User: The target is a cupin domain-containing protein from Stappiaceae: MIRMSALASRLKRRLLPVDRPPDQLVGDPDAPYIFRWRLWPKNPLINAYLHNVVRADDEAALHDHPWPSVSIMLAGTIDETFAARKGEKVRKLRAGDVVLRKSRFAHRLSPVLTEPAWTLFITGPRVREWGFHCAQGWRDWKTFVEARKGGKYNGCDDP

The starting design is a 63-residue minibinder: MTRENRYLKEYLEKNKDKPFSLEAFQAALKEHAKKPKRKSSPMDQLEELYDMGDEDEVNDLFI

Structure prediction before any mutation:
């Protein structure tokens, strides 16, 4: 994690406030999670998103990603829980922080609810299948969904 | 289209005669949330995308 306050401030001034609707809503309108704007059309190589992260991940299991990424914190604060050599650790991300993550980096995010976070999020090409880190081991997202369907079990549970 | 993105599109259609305001949209979401709840979460959206076979959207869902 690297601090680049001048860059983050310049990007914030260029990108905020937004004057157009989000391209996508993640999470139910009753409990919004992420408001998303695409900076250019989706493509298989590089994508860039402006995110307003307004709620924590509900799922306790850490997740990873199919692509590597860079997050640039523009405003607000996020607590990031991530897999470390011995269990989980938490780090605080704040405006000016730049975070590079490999696709296998497992985490979950919790913004400070009194001050929602704004991030510039840049992803690379898909290089793997992604999933969730369960106590019994890694589980791809399809298997996780299949285990969870109908709400009877946690996605880490065996049906 | 997920239920979440259907809501966004409906909101934009109802308010197409006004300049977009994020503040107004977020206020509308808060008023919407006062209605009887349906169980929902990012995991429910993931299940919707799984059922639709939309793996491209799944790959971008969690950050």
């Amino acid at each position: 994690m690297i601090r680049m306050s001048a860059l983050a401030s310049r990007l914030k001034r260029r990108l905020l406030p937004v004057d157009r609707p989000p391209d996508q809503l993640v999470g139910d309108p009753d409990a919004p999670y992420i408001f998303r704007w695409r900076l250019w059309p989706k493509n298989p190589l590089i994508n860039a998103y402006l995110h307003n992260v307004v709620r924590a991940d509900d799922e306790a299991a850490l997740h990873d990603h199919p692509w590597p990424s860079v997050s640039i914190m523009l405003a607000g604060t996020i607590d990031e829980t991530f897999a470390a050599r011995k269990g989980e650790k938490v780090r605080k991300l704040r405006a000016g922080d730049v975070v590079l993550r490999k696709s296998r980096f497992a985490h979950r995010l919790s913004p400070v609810l009194t001050e929602p976070a704004w991030t510039l999020f840049i992803t690379g090409p898909r290089v793997r299948e992604w999933g969730f880190h369960c106590a019994q081991g890694w589980r791809d997202w399809k298997t996780f969904v299949e285990a969870r369907k109908g709400g009877k079990y946690n996605g880490c549970d065996d049906p | 289209m997920t239920r979440e993105n259907r809501y966004l599109k409906e909101y934009l259609e109802k308010n197409k005669d006004k300049p977009f305001s994020l503040e107004a949209f977020q206020a509308a979401l808060k008023e919407h949330a006062k209605k009887p709840k349906r169980k929902s979460s990012p995991m429910d959206q993931l299940e919707e995308l799984y059922d639709m076979g939309d793996e491209d959207e799944v790959n971008d869902l969690f950050i």

Where does it sit?

Advisor: Binder helices 1 and 2 lie along target R20 to W37, helix 3 meets the target helix around V145, and acidic helix 4 faces target R38 and K42. The tail reaches target H63, H65 and H107. All structures and binding changes here are computed predictions, not measurements.

User: Say we engineer L29A into the binder. Gain, loss, or no real change in binding?

Advisor: A predicted gain. In helix 2, leucine touches target P29 and F35; alanine keeps P29 and trades F35 for D30. Binder S40 also gains backbone hydrogen bonds with target D28. This candidate becomes the parent sequence, the running best on which replacements are made and judged.

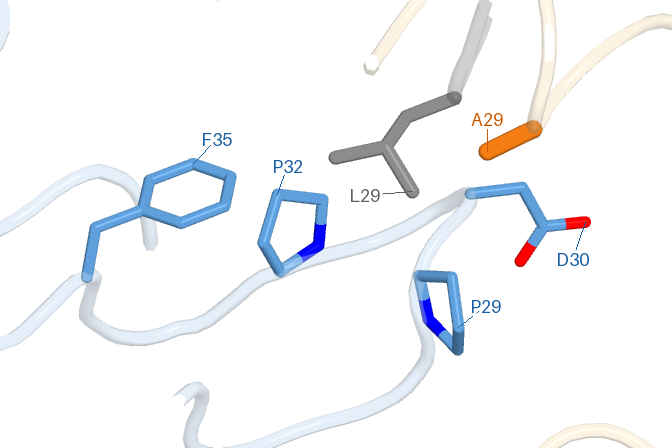
L29A beside target P29, D30 and F35, with the old side chain gray, the new one orange and target residues blue. These views use one predicted model apiece and draw its polar contacts as dashes; the discussion ignores those that don't recur across predictions.

User: How would N5L with F62W change the interaction?

Advisor: It is predicted to weaken it. In helix 1, leucine loses asparagine's hydrogen bond to the target L25 backbone. In the tail, tryptophan hydrogen-bonds to target H63, but the backbone bond to H65 disappears. Either loss could matter, and the parent sequence stays.

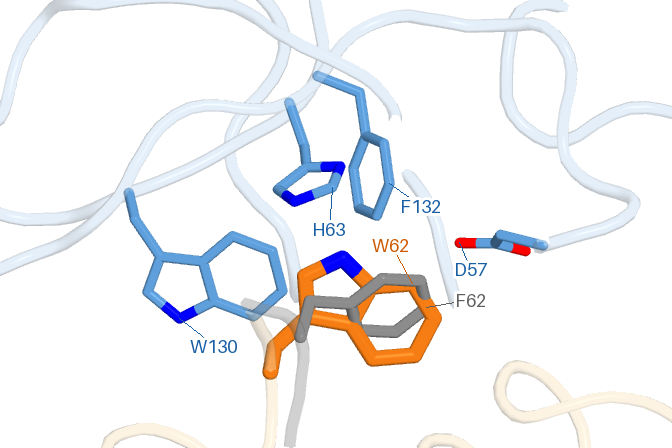
F62W near target H63, W130 and F132.

User: Would D56W with V58A be a gain or a loss?

Advisor: A computed gain, and both helix 4 replacements carry forward. Tryptophan gives up a salt bridge to target K42 but lies against K42, N43 and P44, plausibly burying more surface. Alanine keeps target W141 and leaves W130. This candidate cannot separate their contributions.

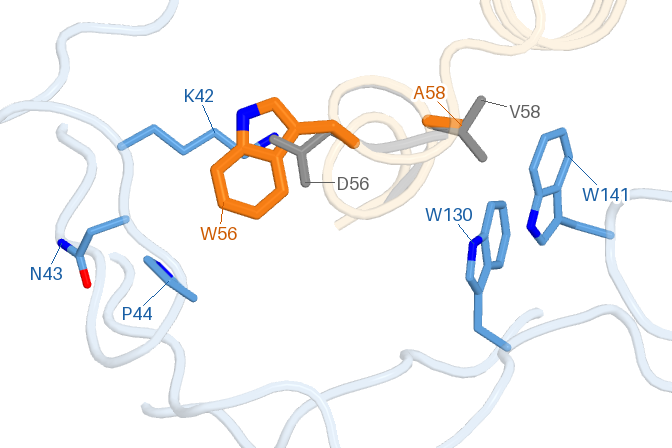
D56W and V58A with target K42, N43, P44, W130 and W141.

User: What would you expect F20I with M43Y to do to binding strength?

Advisor: Probably nothing, by the prediction. Isoleucine in the binder loop keeps target P21 but loses P22. Tyrosine in helix 3 meets target F132, F144 and R148 much as methionine does. Neither is kept.

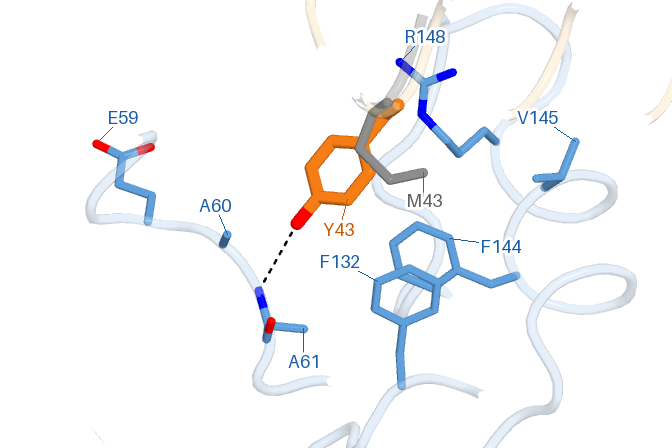
M43Y among target A60, F132, F144 and R148.

User: If A29L goes in, is the complex more or less stable?

Advisor: About equally stable in the model, so alanine stays. Leucine regains target F35 and adds P32, while a backbone bond between binder S40 and target D28 goes. Alanine's earlier advantage seems to depend on the surrounding sequence.

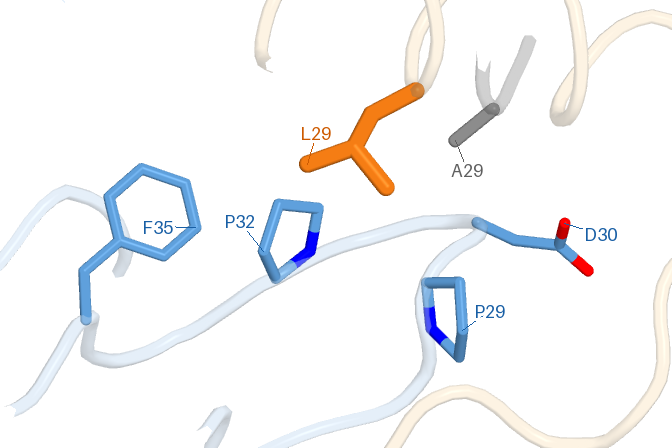
A29L beside target P29, D30, P32 and F35.

User: Tighter or looser binding after S40G?

Advisor: Neither, really, as modelled. Glycine in this loop retains the backbone-to-backbone bond with target D28 but sheds serine's other contacts there. The parent sequence is unchanged.

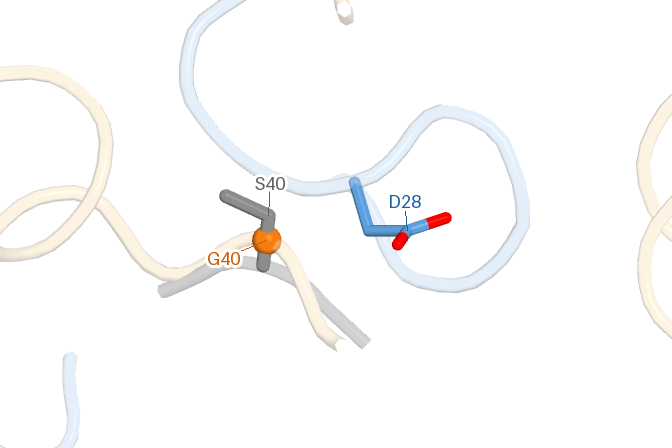
S40G next to target D28.

User: Say we engineer in E4A and P36S. Gain, loss, or no real change?

Advisor: A predicted gain, and both join the parent sequence. Alanine in helix 1 still touches target L25 and P29, while serine in the loop only grazes target D30. Removing negative charge near target D28 may help, as may freeing the loop from proline, but neither is isolated.

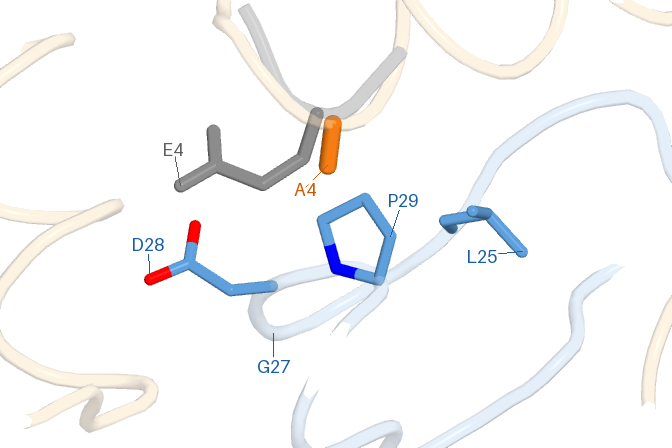
E4A near target L25, D28 and P29.

User: How would A4D with P42I change the interaction?

Advisor: It would weaken it greatly, the model says, so both are dropped. Aspartate loses target L25 and returns negative charge to an acidic neighborhood. Isoleucine adds target V26 to the Y33 contact, but removes a proline that may help start helix 3.

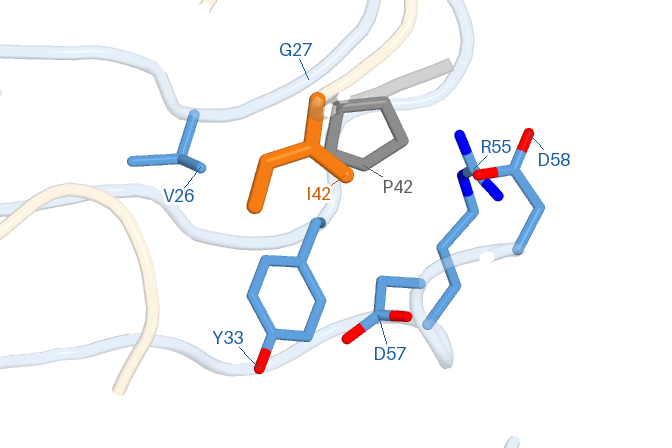
P42I beside target V26, G27 and Y33.

User: Would Y50I be a gain or a loss?

Advisor: Neither one is predicted, and tyrosine stays. Isoleucine in helix 3 still covers target W141, K142 and V145 but loses the hydrogen bond to E146, suggesting that bond is dispensable.

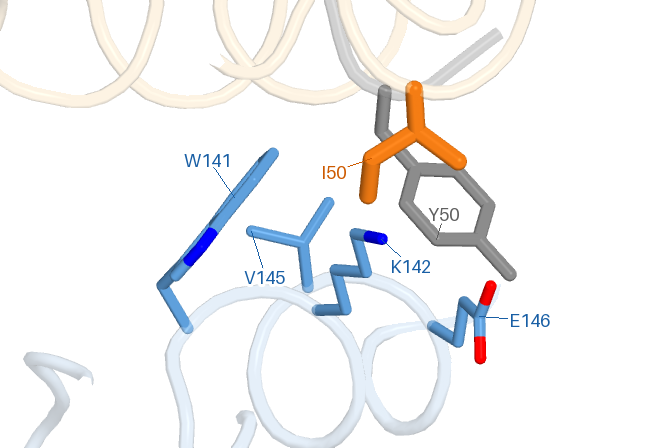
Y50I against target W141, K142, V145 and E146.

User: What would you expect from S40G in the current parent sequence?

Advisor: Stronger predicted binding this time, and glycine is kept. Here serine touches target D28 and hydrogen-bonds to D30, whereas glycine only brushes that area. Binder R38 gains a salt bridge to target D28, so flexibility may let the loop, now carrying S36, settle differently.

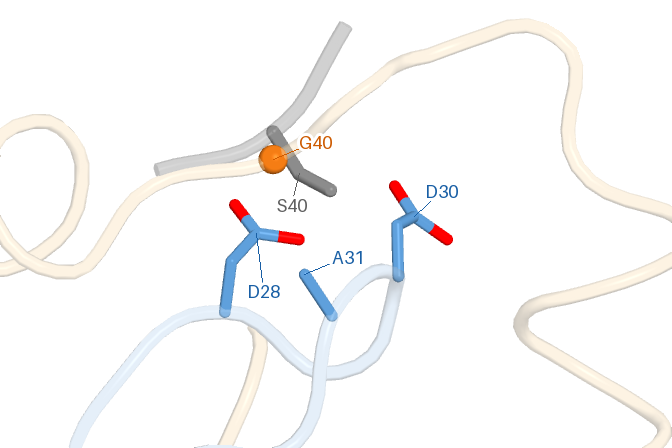
S40G near target D28, D30 and A31.

User: If W56D goes in, is the complex more or less stable?

Advisor: Much less stable, as computed. Aspartate preserves the backbone bond to target K42 but loses the ring's packing across K42, N43 and P44. Binder R3 also loses its salt bridges to target D28 and D30, so the cost may not be purely local. Tryptophan stays.

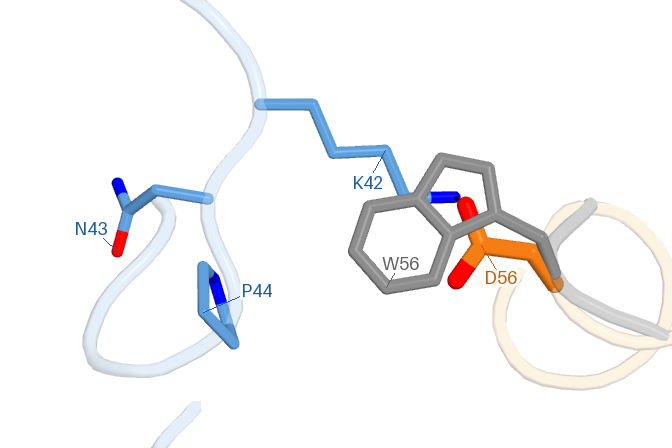
W56D beside target K42, N43 and P44.

User: Tighter or looser after E55Y with F62S?

Advisor: Looser in the prediction, so neither is adopted. Tyrosine in helix 4 still rests on target W141 and K142 but cannot form the K142 salt bridge. Serine keeps the tail's backbone bond to target H65 but loses the packing against H63.

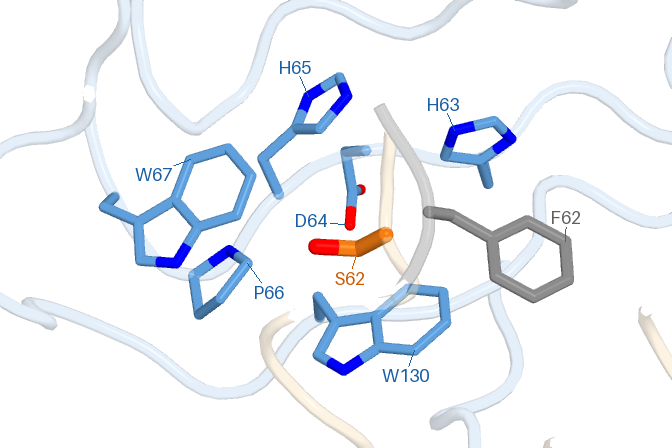
F62S near target H63, H65 and W130.

User: Say we engineer in Q26W and D44Q. Gain, loss, or no real change?

Advisor: A large predicted loss, and the candidate is set aside. Tryptophan in helix 2 reaches target P32 and V54 but forfeits the hydrogen bond to N52. Glutamine in helix 3 loses the salt bridge to target R148. The added packing apparently cannot offset these polar losses.

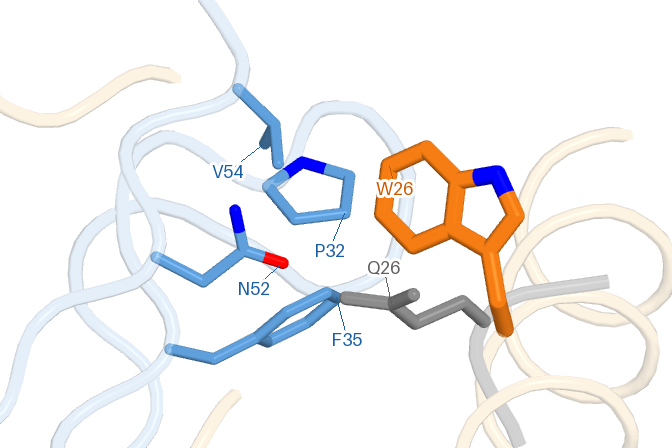
Q26W among target P32, F35, N52 and V54.

User: How would F25L with W56D change the interaction?

Advisor: It likely wouldn't change predicted binding, and the parent sequence stands. Leucine in helix 2 keeps target P22 and F35 but loses target L25, and aspartate again loses the packing on target K42 to P44. The contacts don't explain why this pair is tolerated when W56D alone is so costly.

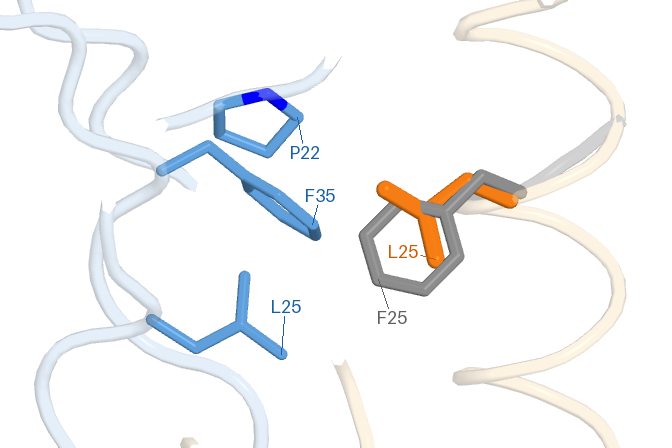
F25L against target P22, L25 and F35.

User: Would E47K with I63L be a gain or a loss?

Advisor: A modelled loss, so neither carries forward. Lysine in helix 3 loses the salt bridge to target R148 and the hydrogen bond to the G150 backbone. Leucine at the tail's end keeps isoleucine's partners. Charge reversal is the likelier cause, though the leucine's shape could contribute.

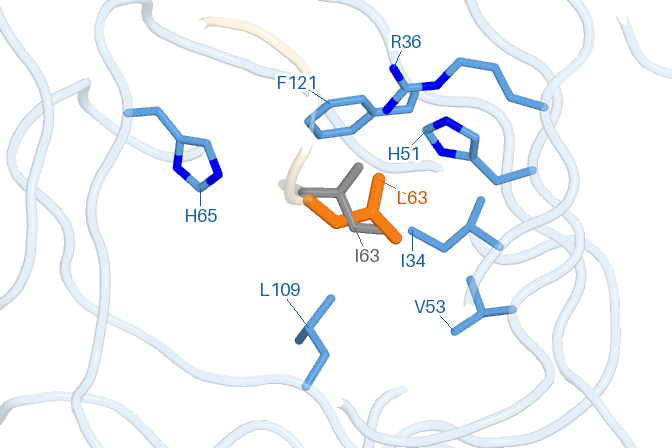
I63L among target I34, H51, L109 and F121.

User: What would you expect Y7L to do, if anything?

Advisor: Probably weaken binding sharply, by the prediction, so tyrosine stays. Both side chains touch target P29 from helix 1, leaving the drop unexplained locally. Elsewhere, binder R3 loses its salt bridge to target D30, and binder F20 and L22 lose target R20 and V18.

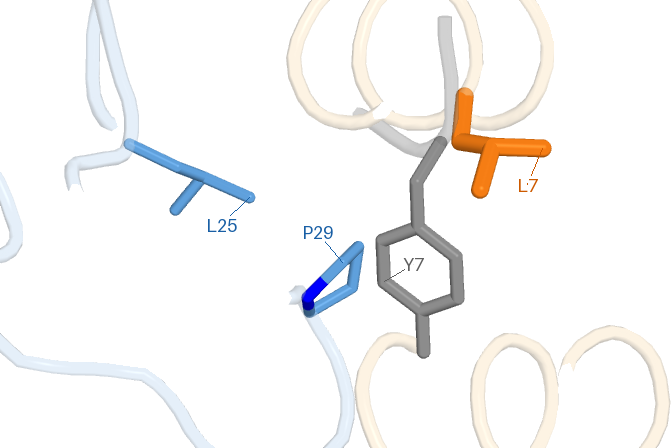
Y7L beside target L25 and P29.

User: If L61W goes in, is the complex more or less stable?

Advisor: Less stable in the model, and leucine stays. Tryptophan keeps target V26 and adds Q24, but the backbone bond to target R36 disappears, perhaps because the larger ring shifts the tail.

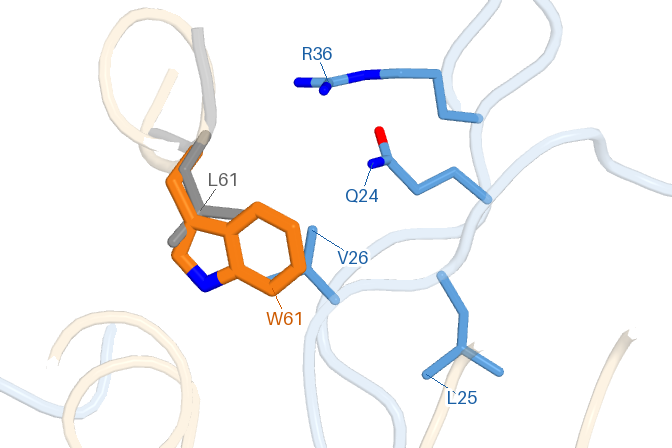
L61W near target Q24, V26 and R36.

User: Which candidate is best overall?

Advisor: The one carrying E4A, L29A, P36S, S40G, D56W and V58A, whose predicted binding is far better than the start's: MTRANRYLKEYLEKNKDKPFSLEAFQAAAKEHAKKSKRKGSPMDQLEELYDMGDEWEANDLFI

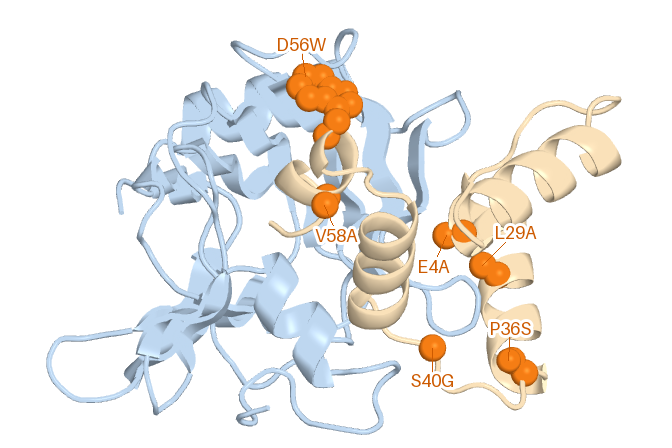
The whole final complex, with the target pale blue, the binder pale orange and side chains that differ from the start as orange spheres.

User: What does this target want from a binder?

Advisor: Along the acidic target loop from D28 to D30, the predictions favor binder arginines at 3 and 38, tyrosine at 7 and, in the final loop sequence, glycine at 40. Against target K42 to P44 they favor tryptophan at 56, although aspartate is tolerated alongside F25L.

Paired replacements suggest, less firmly, a small neutral residue at binder position 4, hydrogen-bonding side chains at 5 and 26, and acids at 44, 47 and 55 facing target R148 and K142. Binder positions 43, 46 and 50 supply hydrophobic packing, with some latitude at 43 and 50. Binder E57 and D60, never varied, pair with target R38 and K42.

In the tail, the predictions favor binder L61, F62 and I63, which combine nonpolar packing with backbone hydrogen bonds. They argue against tryptophan at 61, leucine at 7, and combinations that sacrifice salt bridges or hydrogen bonds for bulk or reversed charge.